# Mutating a nanobody against an archaeal TfoX/Sxy protein

The most distinctive residue of the site was a phenylalanine in a tight turn, flanked by a methionine and a tyrosine on the adjoining strands. It belonged to the target, a TfoX/Sxy family protein from Nitrososphaerota, of which the sequence may cover only one domain.

Target: MKFQKANAEMVSFFDAIAPAAGAGIEKRKMFGYPCRFVNGNLFMGLYNNNMILRLPENDRADFVKLGGKPFEPMPGRIMKEYVLVPKEMIRSRGLKAWIGRSLSYASALPPKQKKAKKKK

Starting nanobody: EVQLVESGGGLVQPGGSLRLSCTTSTSLFDLIGVGWYRQAPGKQRELVASIPFLGNINYADSMKGRFTISRDNARNTVFLEMNNLTTEDTAVYYCNAGRSDRGGNVYEYWGQGTQVTVSS

The predicted pose of the binder on its target:
């Protein structure tokens, strides 16, 4: 089953609310979904129709109390640093503050470099 | 480490069809997403189609209706069925896959590419 119409609306919303490129922030797409990296570290993105945020442990605990869920892109394989943003929060006034916390967290992580592509 | 091997490229006449295959060295159930990109001479690499592990298939708007992505989980193979090809579809086609670790890192893998040439 395809959700392409819903994906387009969520992509437009994501692009409107996510930090702009610049100052170490890079706009990328993974599997057709928009993502944001800072200094080579992923901190927010879409996966299917869900927005995900990378957050430190204390913020993740608070986020779960507000209805957030662990991000599990594959059954039994939780990416522990990420949370799913609940639908109720997508349009909330507090979402930008959580995005800011995500950016601050990822900005403090060790920078990552892109892997060199091998050619033969 | 994930190895991706594309096959099925070649020379085809306008209006023709090709089926590309990408075999992965690991189970498709270990990957957070798979997809096909292409790069024509002098152009940036662009998404053609992708399948996240849990979620919607994504197609670039210009390929919708002509190209179909699918996967065979038992054979660890991702397919791209291409129909009604035009000279503008001439490009190197790359298989792409993603994997995550438990610490929140995301890794992307690329195949070496397979050439598709649409020429009369």
């Amino acid at each position: 089953m395809k959700f392409q119409k819903a994906n387009a609306e969520m992509v437009s919303f994501f692009d409107a609310i996510a930090p702009a490129a610049g100052a170490g922030i890079e706009k990328r797409k993974m599997f057709g979904y928009p993502c944001r990296f800072v200094n080579g570290n992923l901190f927010m993105g879409l996966y299917n129709n869900n927005m995900i945020l990378r957050l430190p442990e204390n913020d993740r605990a608070d986020f779960v109390k507000l209805g957030g869920k662990p991000f599990e892109p594959m059954p039994g394989r939780i990416m522990k640093e990420y949370v799913l943003v609940p639908k109720e929060m997508i349009r909330s006034r507090g979402l930008k503050a959580w995005i800011g916390r995500s950016l601050s967290y990822a900005s403090a992580l060790p920078p990552k470099q892109k892997k060199a592509k091998k050619k033969k | 480490e994930v190895q991706l091997v594309e096959s099925g490229g070649g020379l085809v006449q306008p209006g023709g069809s090709l089926r590309l295959s990408c075999t992965t060295s690991t189970s498709l159930f270990d990957l957070i997403g798979v997809g096909w990109y292409r790069q024509a001479p002098g152009k940036q690499r662009e998404l053609v189609a992708s399948i996240p592990f849990l979620g919607n298939i994504n197609y670039a708007d210009s390929m919708k209706g002509r190209f179909t992505i699918s996967r065979d989980n038992a054979r660890n193979t991702v397919f791209l069925e291409m129909n009604n090809l035009t000279t503008e579809d001439t490009a190197v086609y790359y298989c792409n896959a993603g994997r995550s670790d438990r610490g929140g890192n995301v890794y992307e893998y690329w195949g070496q590419g397979t050439q598709v040439t649409v020429s009369s």

All structures and changes in binding here were predicted, and none was measured. Numbering ran sequentially along each chain, with no antibody scheme. Each candidate carried script-chosen mutations and was compared with the template, the best design up to that point. The first template, the starting nanobody, could not be placed reliably on the target.

## 1. I32V

For predicted binding, I32V was unfavorable. It trimmed one carbon from a branched side chain in CDR1. Neither version had a trustworthy pose, so no contact could explain the loss, and Ile32 stayed.

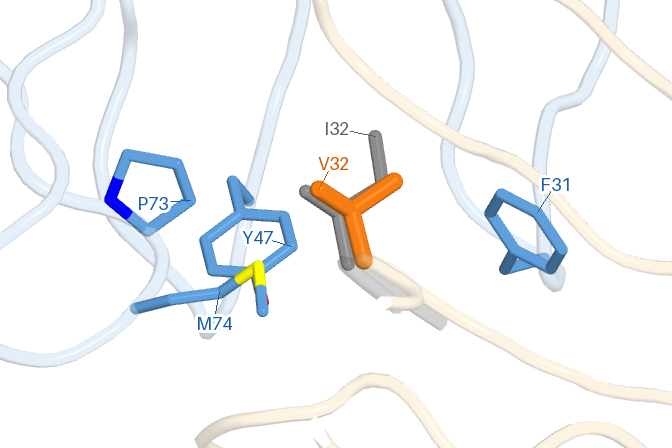
I32V near target Phe31, Tyr47, Pro73 and Met74, with the old side chain gray, the new one orange and target residues blue. The close-ups each come from a single predicted structure, whose polar contacts are dashed; some don't hold up in repeat predictions, and the text doesn't count them.

## 2. F53V

The model suggested that F53V left affinity lower than before. A broad aromatic ring in CDR2 became a small aliphatic group. That may have cost useful hydrophobic surface, though the docking was too uncertain to say, and Phe53 was retained.

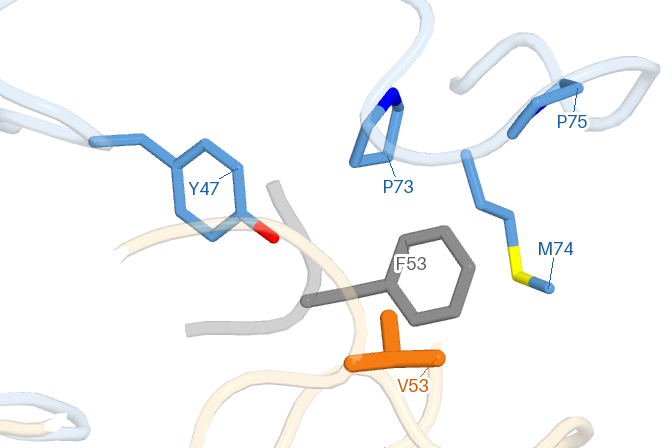
F53V with target Tyr47, Pro73, Met74 and Pro75.

## 3. F29Y and N105Y

The predicted effect of F29Y with N105Y was weaker binding. The first added a hydroxyl in CDR1, and the second replaced a small CDR3 amide with a phenol. The nanobody still had no settled position, and both were dropped.

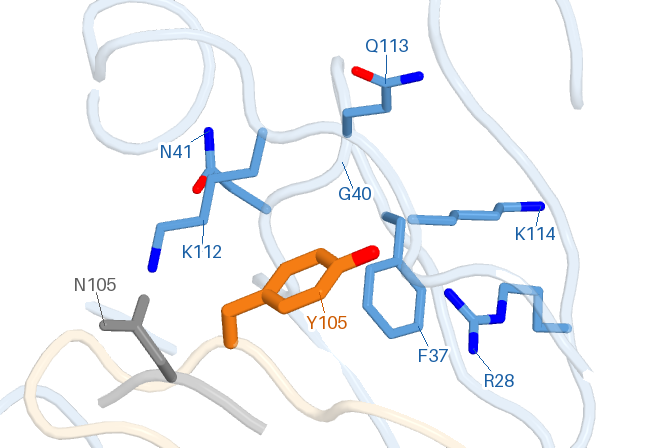
N105Y among target residues including Arg28, Phe37, Asn41 and Lys112.

## 4. F53Y and N105S

Predicted engagement of the target by the F53Y/N105S variant waned. The CDR2 ring gained a polar tip while the CDR3 side chain shortened. With no dependable pose, I could blame neither individually, and the template stood.

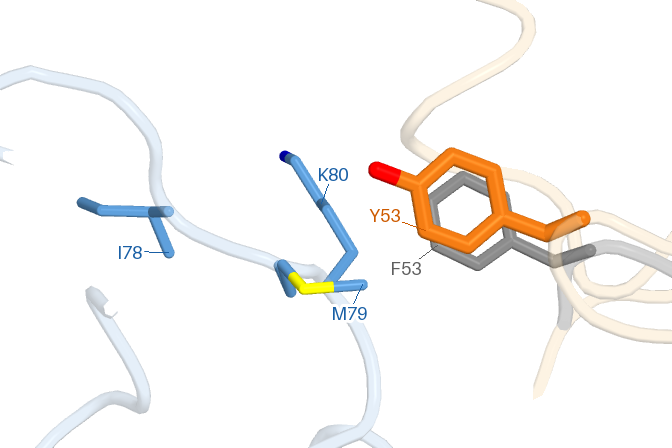
F53Y with target Ile78, Met79 and Lys80, the old binder superposed on the new pose.

## 5. L54I

L54I had essentially no effect on computed binding. Moving the branch point of this CDR2 side chain preserved its size and hydrophobicity. The orientation remained unresolved, and Leu54 stayed.

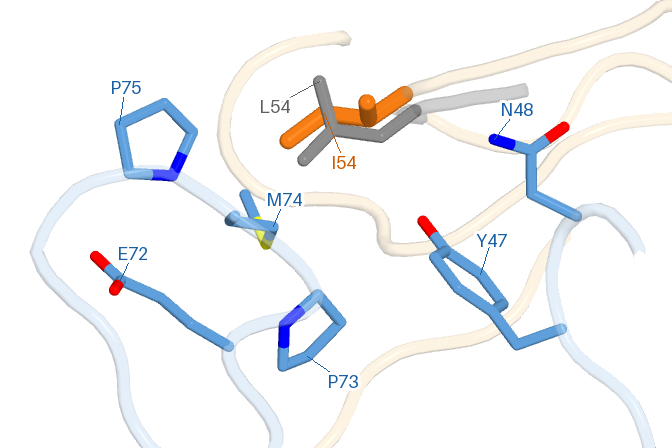
L54I beside target Tyr47, Asn48 and Glu72 to Pro75.

## 6. I32F and N105W

According to the model, I32F with N105W lowered affinity. Both installed large aromatics, one in CDR1 and one in CDR3. The extra bulk produced no credible interface to interpret, and the pair was discarded.

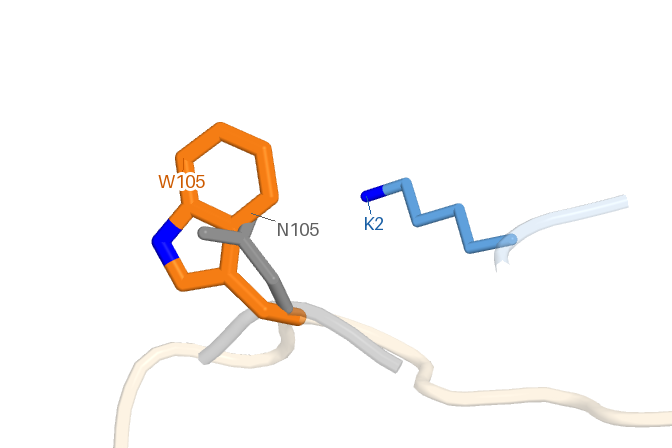
N105W near target Lys2, the old binder superposed on the new pose.

## 7. Y59F and G104Y

Y59F together with G104Y was expected to weaken binding. A hydroxyl left CDR2, and a flexible CDR3 glycine acquired a ring. The complex stayed ill defined, leaving the cause open and the template unchanged.

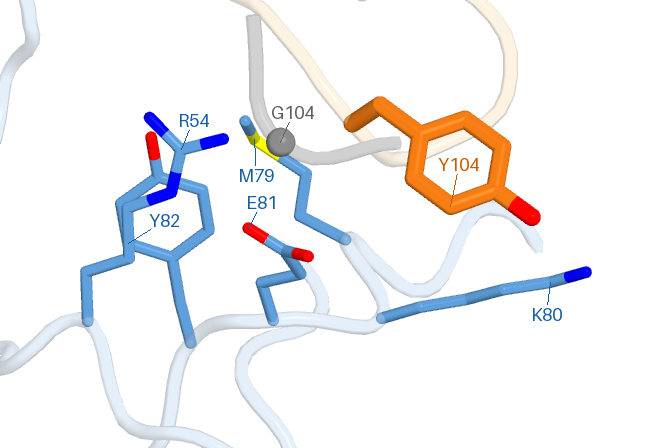
G104Y with target Arg54 and Met79 to Tyr82.

## 8. L54R and G103S

With L54R and G103S, modelled engagement fell. Arginine put a positive charge in CDR2, and serine limited backbone freedom in CDR3. A basic target might repel the charge, but no reliable pose supported that guess. Neither was kept.

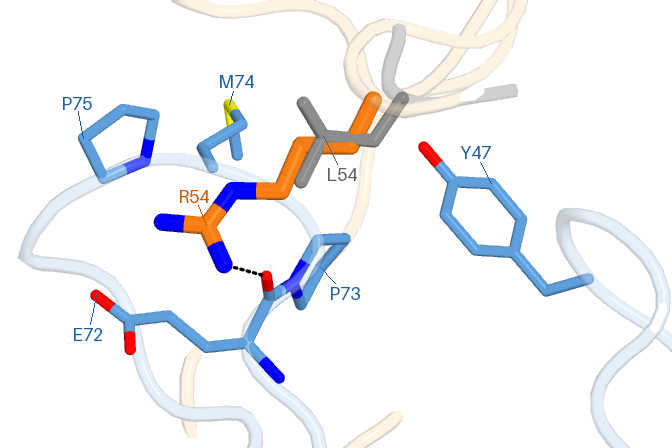
L54R near target Tyr47 and Glu72 to Pro75.

## 9. G98R

G98R was predicted to be unfavorable for binding. It placed a long cationic side chain at the start of CDR3, where there had been none. The docking was again too doubtful to supply a reason, and Gly98 remained.

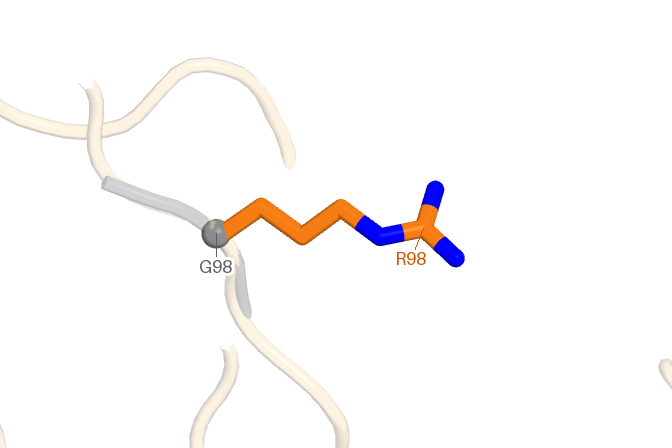
G98R, the old binder superposed on the new pose, with no target residue close enough to draw.

## 10. P52I

The model suggested that P52I left affinity far higher than before. Where the proline version had lacked a definite pose, Ile52 in CDR2 lay against target Tyr33, Tyr47 and Asn48. A branched hydrocarbon suits tyrosine rings, and removing proline also frees the backbone, so either may have helped the loop seat itself. This candidate became the template.

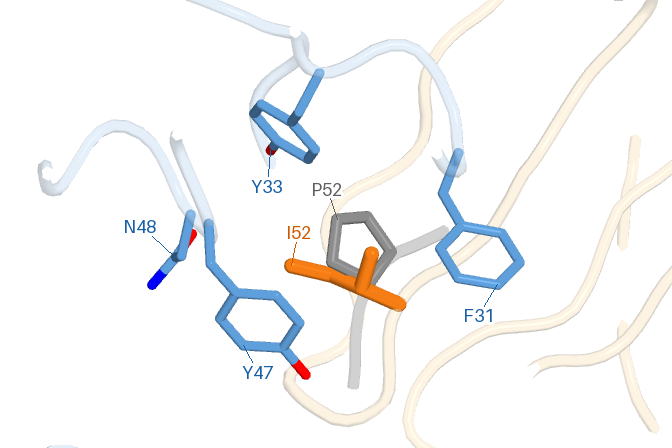
P52I with target Phe31, Tyr33, Tyr47 and Asn48.

## 11. F53I and N58D

The computed effect of F53I with N58D, both in CDR2, was much weaker binding. In the template, Phe53 rested on target Met74 and Pro75. Asn58 touched target Lys5 and Gly32 and hydrogen-bonded to the backbone of Ala6 and Phe31. The candidate lost its defined pose altogether. Isoleucine lacks a flat face, and aspartate cannot donate hydrogen bonds as an amide does, so either could have been responsible. Both were rejected.

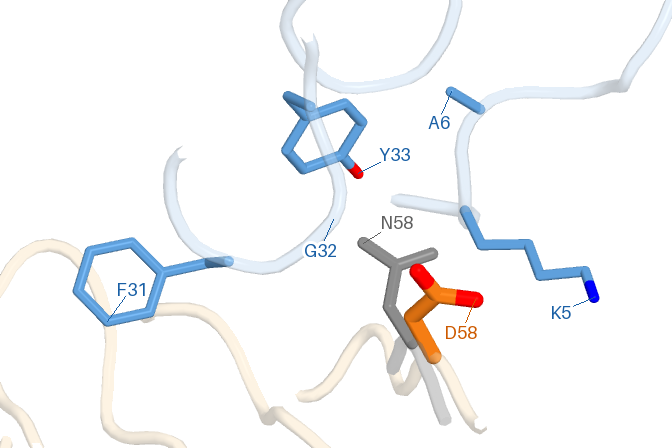
N58D with target Lys5, Ala6, Phe31, Gly32 and Tyr33.

## 12. E108Q

Predicted engagement by the E108Q variant waned sharply. Glu108 in CDR3 had formed a salt bridge with target Arg28 and leaned on Met30. With glutamine, similar in shape but neutral, no convincing pose survived. I inferred that the charge helped anchor this arrangement, and Glu108 stayed.

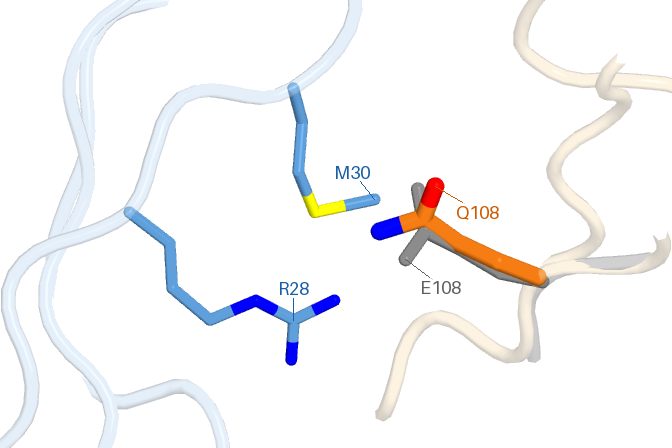
E108Q with target Arg28 and Met30, the variant superposed on the earlier design's pose.

## 13. S100M

S100M was favorable for computed binding. Ser100 in CDR3 had reached only target Met79, whereas Met100 also met Phe71 and Tyr82. Its flexible, nonpolar side chain plausibly fitted this hydrophobic patch better.

Elsewhere, the binder's Gly103 backbone gained a hydrogen bond to target Arg54, and its Val106 met target Phe37. Backbone bonds from binder Ile57 to target Lys5 and from binder Arg102 to target Lys80 disappeared. S100M joined the template.

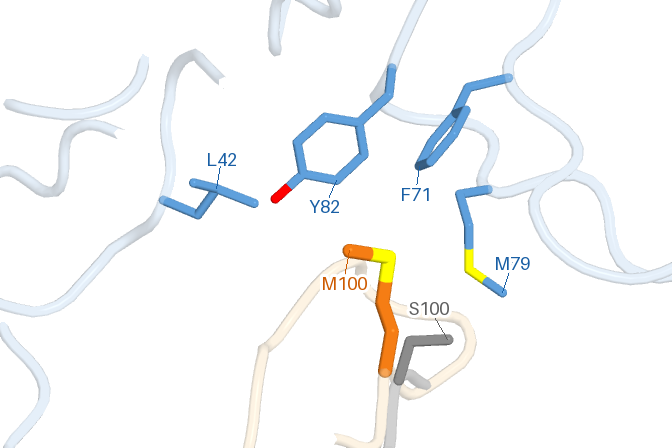
S100M with target Leu42, Phe71, Met79 and Tyr82.

## 14. D101S

The model left affinity about where it was after D101S. Aspartate and serine alike only grazed target Met79, suggesting that this CDR3 position was peripheral. Binder Asn105 lost a hydrogen bond to target Lys112 at no evident cost. The template kept Asp101.

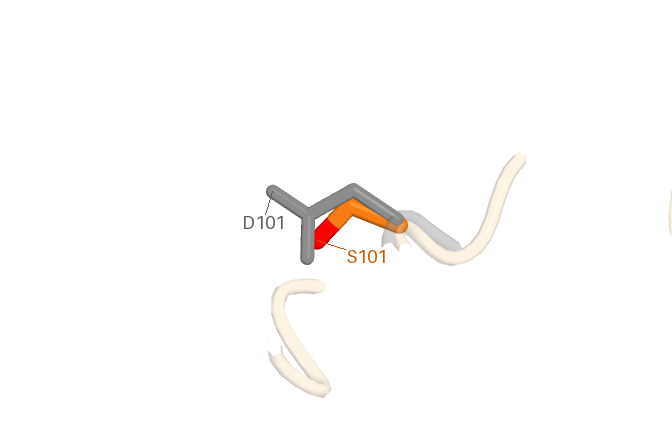
D101S, with no target residue close enough to draw.

## 15. Y59A

Y59A was expected to make binding neither stronger nor weaker. Tyr59, at the end of CDR2, had no consistent target contact, and alanine merely brushed target Lys5. The ring apparently contributed little in this pose, and the template was left alone.

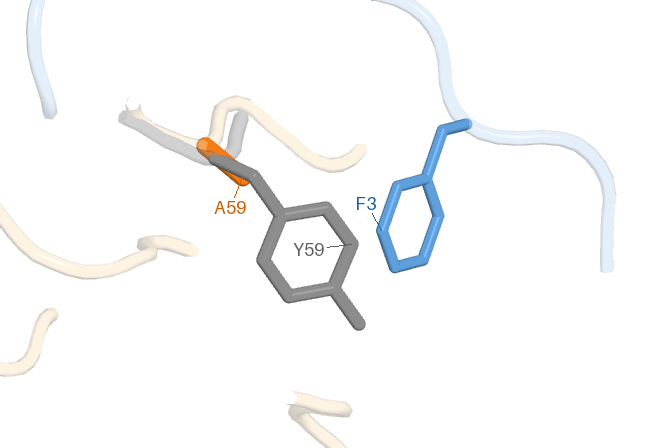
Y59A near target Phe3.

## 16. G55I and Y59F

Modelled engagement by the G55I/Y59F variant intensified, and the pose shifted. Neither CDR2 position had held a lasting contact before. Now Ile55 made a main-chain hydrogen bond with the backbone of target Lys2, and Phe59 lay against target Phe3, a natural partner for a nonpolar ring.

The binder's Phe29 and Leu31 backbones gained hydrogen bonds to target Arg77, and its framework Tyr37 bonded to the backbone of target Phe31. Binder Ile32 gave up contacts with target Phe31, Tyr47 and Pro73. The gain could not be assigned to either mutation alone, and both entered the template.

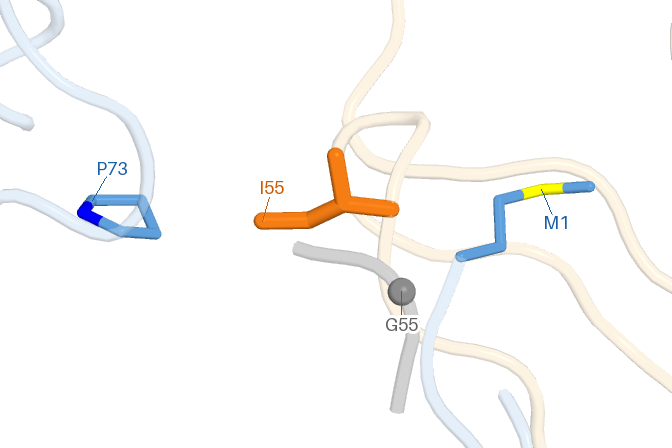
G55I with target Met1 and Pro73.

## 17. I55E and G104A

I55E with G104A had no clear effect on predicted binding. Glu55 preserved the backbone bond with target Lys2, which hinted that the isoleucine side chain was not essential. In CDR3, Ala104 kept glycine's backbone bond to target Tyr82 and added contact with Lys80 and Glu81. The two effects may have been small or offsetting, and neither mutation was adopted.

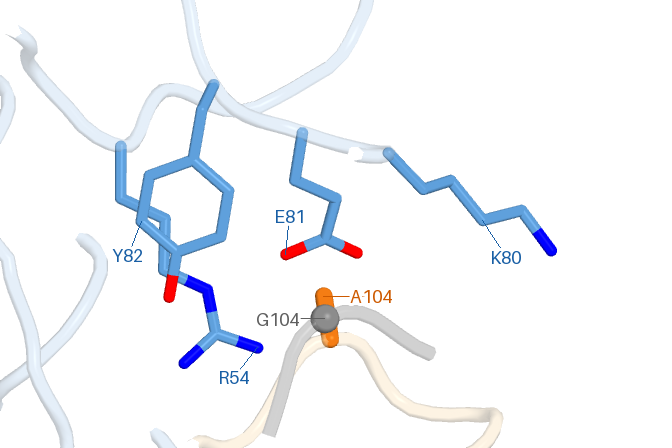
G104A with target Arg54, Lys80, Glu81 and Tyr82.

## 18. G33F

The model suggested that G33F reduced affinity. Gly33 in CDR1 had scarcely touched target Phe31, while the new ring pressed against both Met30 and Phe31. However, binder Tyr37 and Ser50 lost their hydrogen bonds to the Phe31 backbone, and binder Leu31 lost its bond to target Arg77. The ring probably crowded the space that the target's turn needed, so Gly33 stayed.

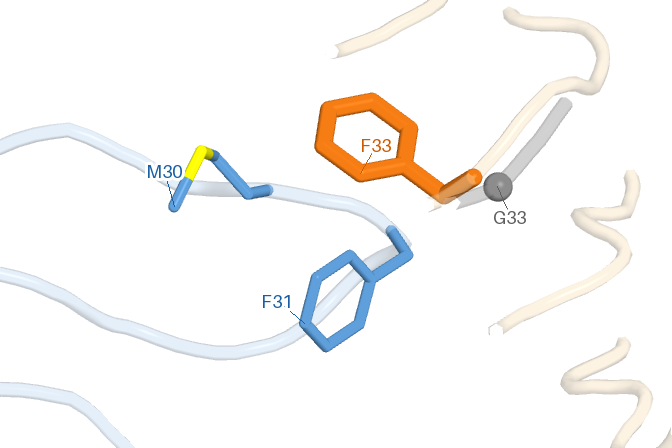
G33F with target Met30 and Phe31.

## What the predictions favored

The best design was candidate 16, carrying P52I, G55I, Y59F and S100M. Its predicted binding was far better than that of the start, although its interface was modelled with only moderate confidence.

Final nanobody: EVQLVESGGGLVQPGGSLRLSCTTSTSLFDLIGVGWYRQAPGKQRELVASIIFLININFADSMKGRFTISRDNARNTVFLEMNNLTTEDTAVYYCNAGRMDRGGNVYEYWGQGTQVTVSS

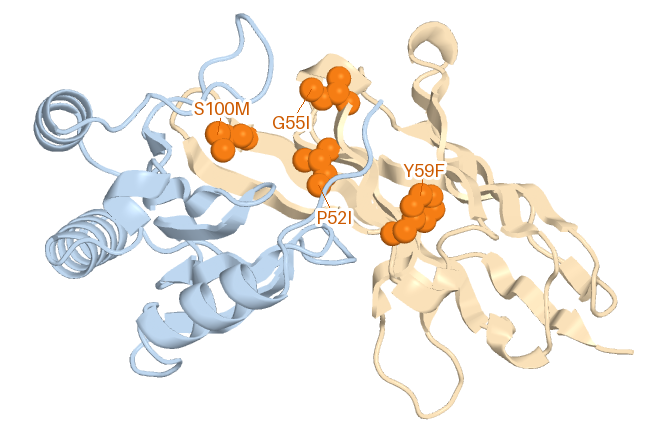
The final complex, with the target pale blue, the binder pale orange and side chains differing from the start as orange spheres.

The interface centered on target Phe31. The binder's Leu47, Ser50 and Ile52 surrounded it, while Tyr37, Ser50 and Asn58 hydrogen-bonded to its backbone. The predictions favored nonpolar contact with that ring, polar partners for its main chain, and room left by glycine at binder position 33.

The clearest single gains came from hydrophobic side chains: branched Ile52 against target Phe31, Tyr33 and Tyr47, and flexible Met100 against target Met79 and Tyr82. Binder Phe53 covered target Tyr47, Phe71, Pro73, Met74 and Met79, and every candidate that replaced it fared worse, though only F53V tested the position alone. Along the target's N-terminus, binder residues 55 and 57 paired through their backbones, and Phe59 met target Phe3.

At the edge, binder Asp61 formed a salt bridge with target Lys5. An acid was also favored at binder position 108, although in the final pose Glu108 touched target Met30 without its earlier bridge to Arg28. Overall, the predictions argued against proline at binder position 52, a bulky ring at 33, neutralizing 108, and giving up the Phe53 ring and Asn58 amide together.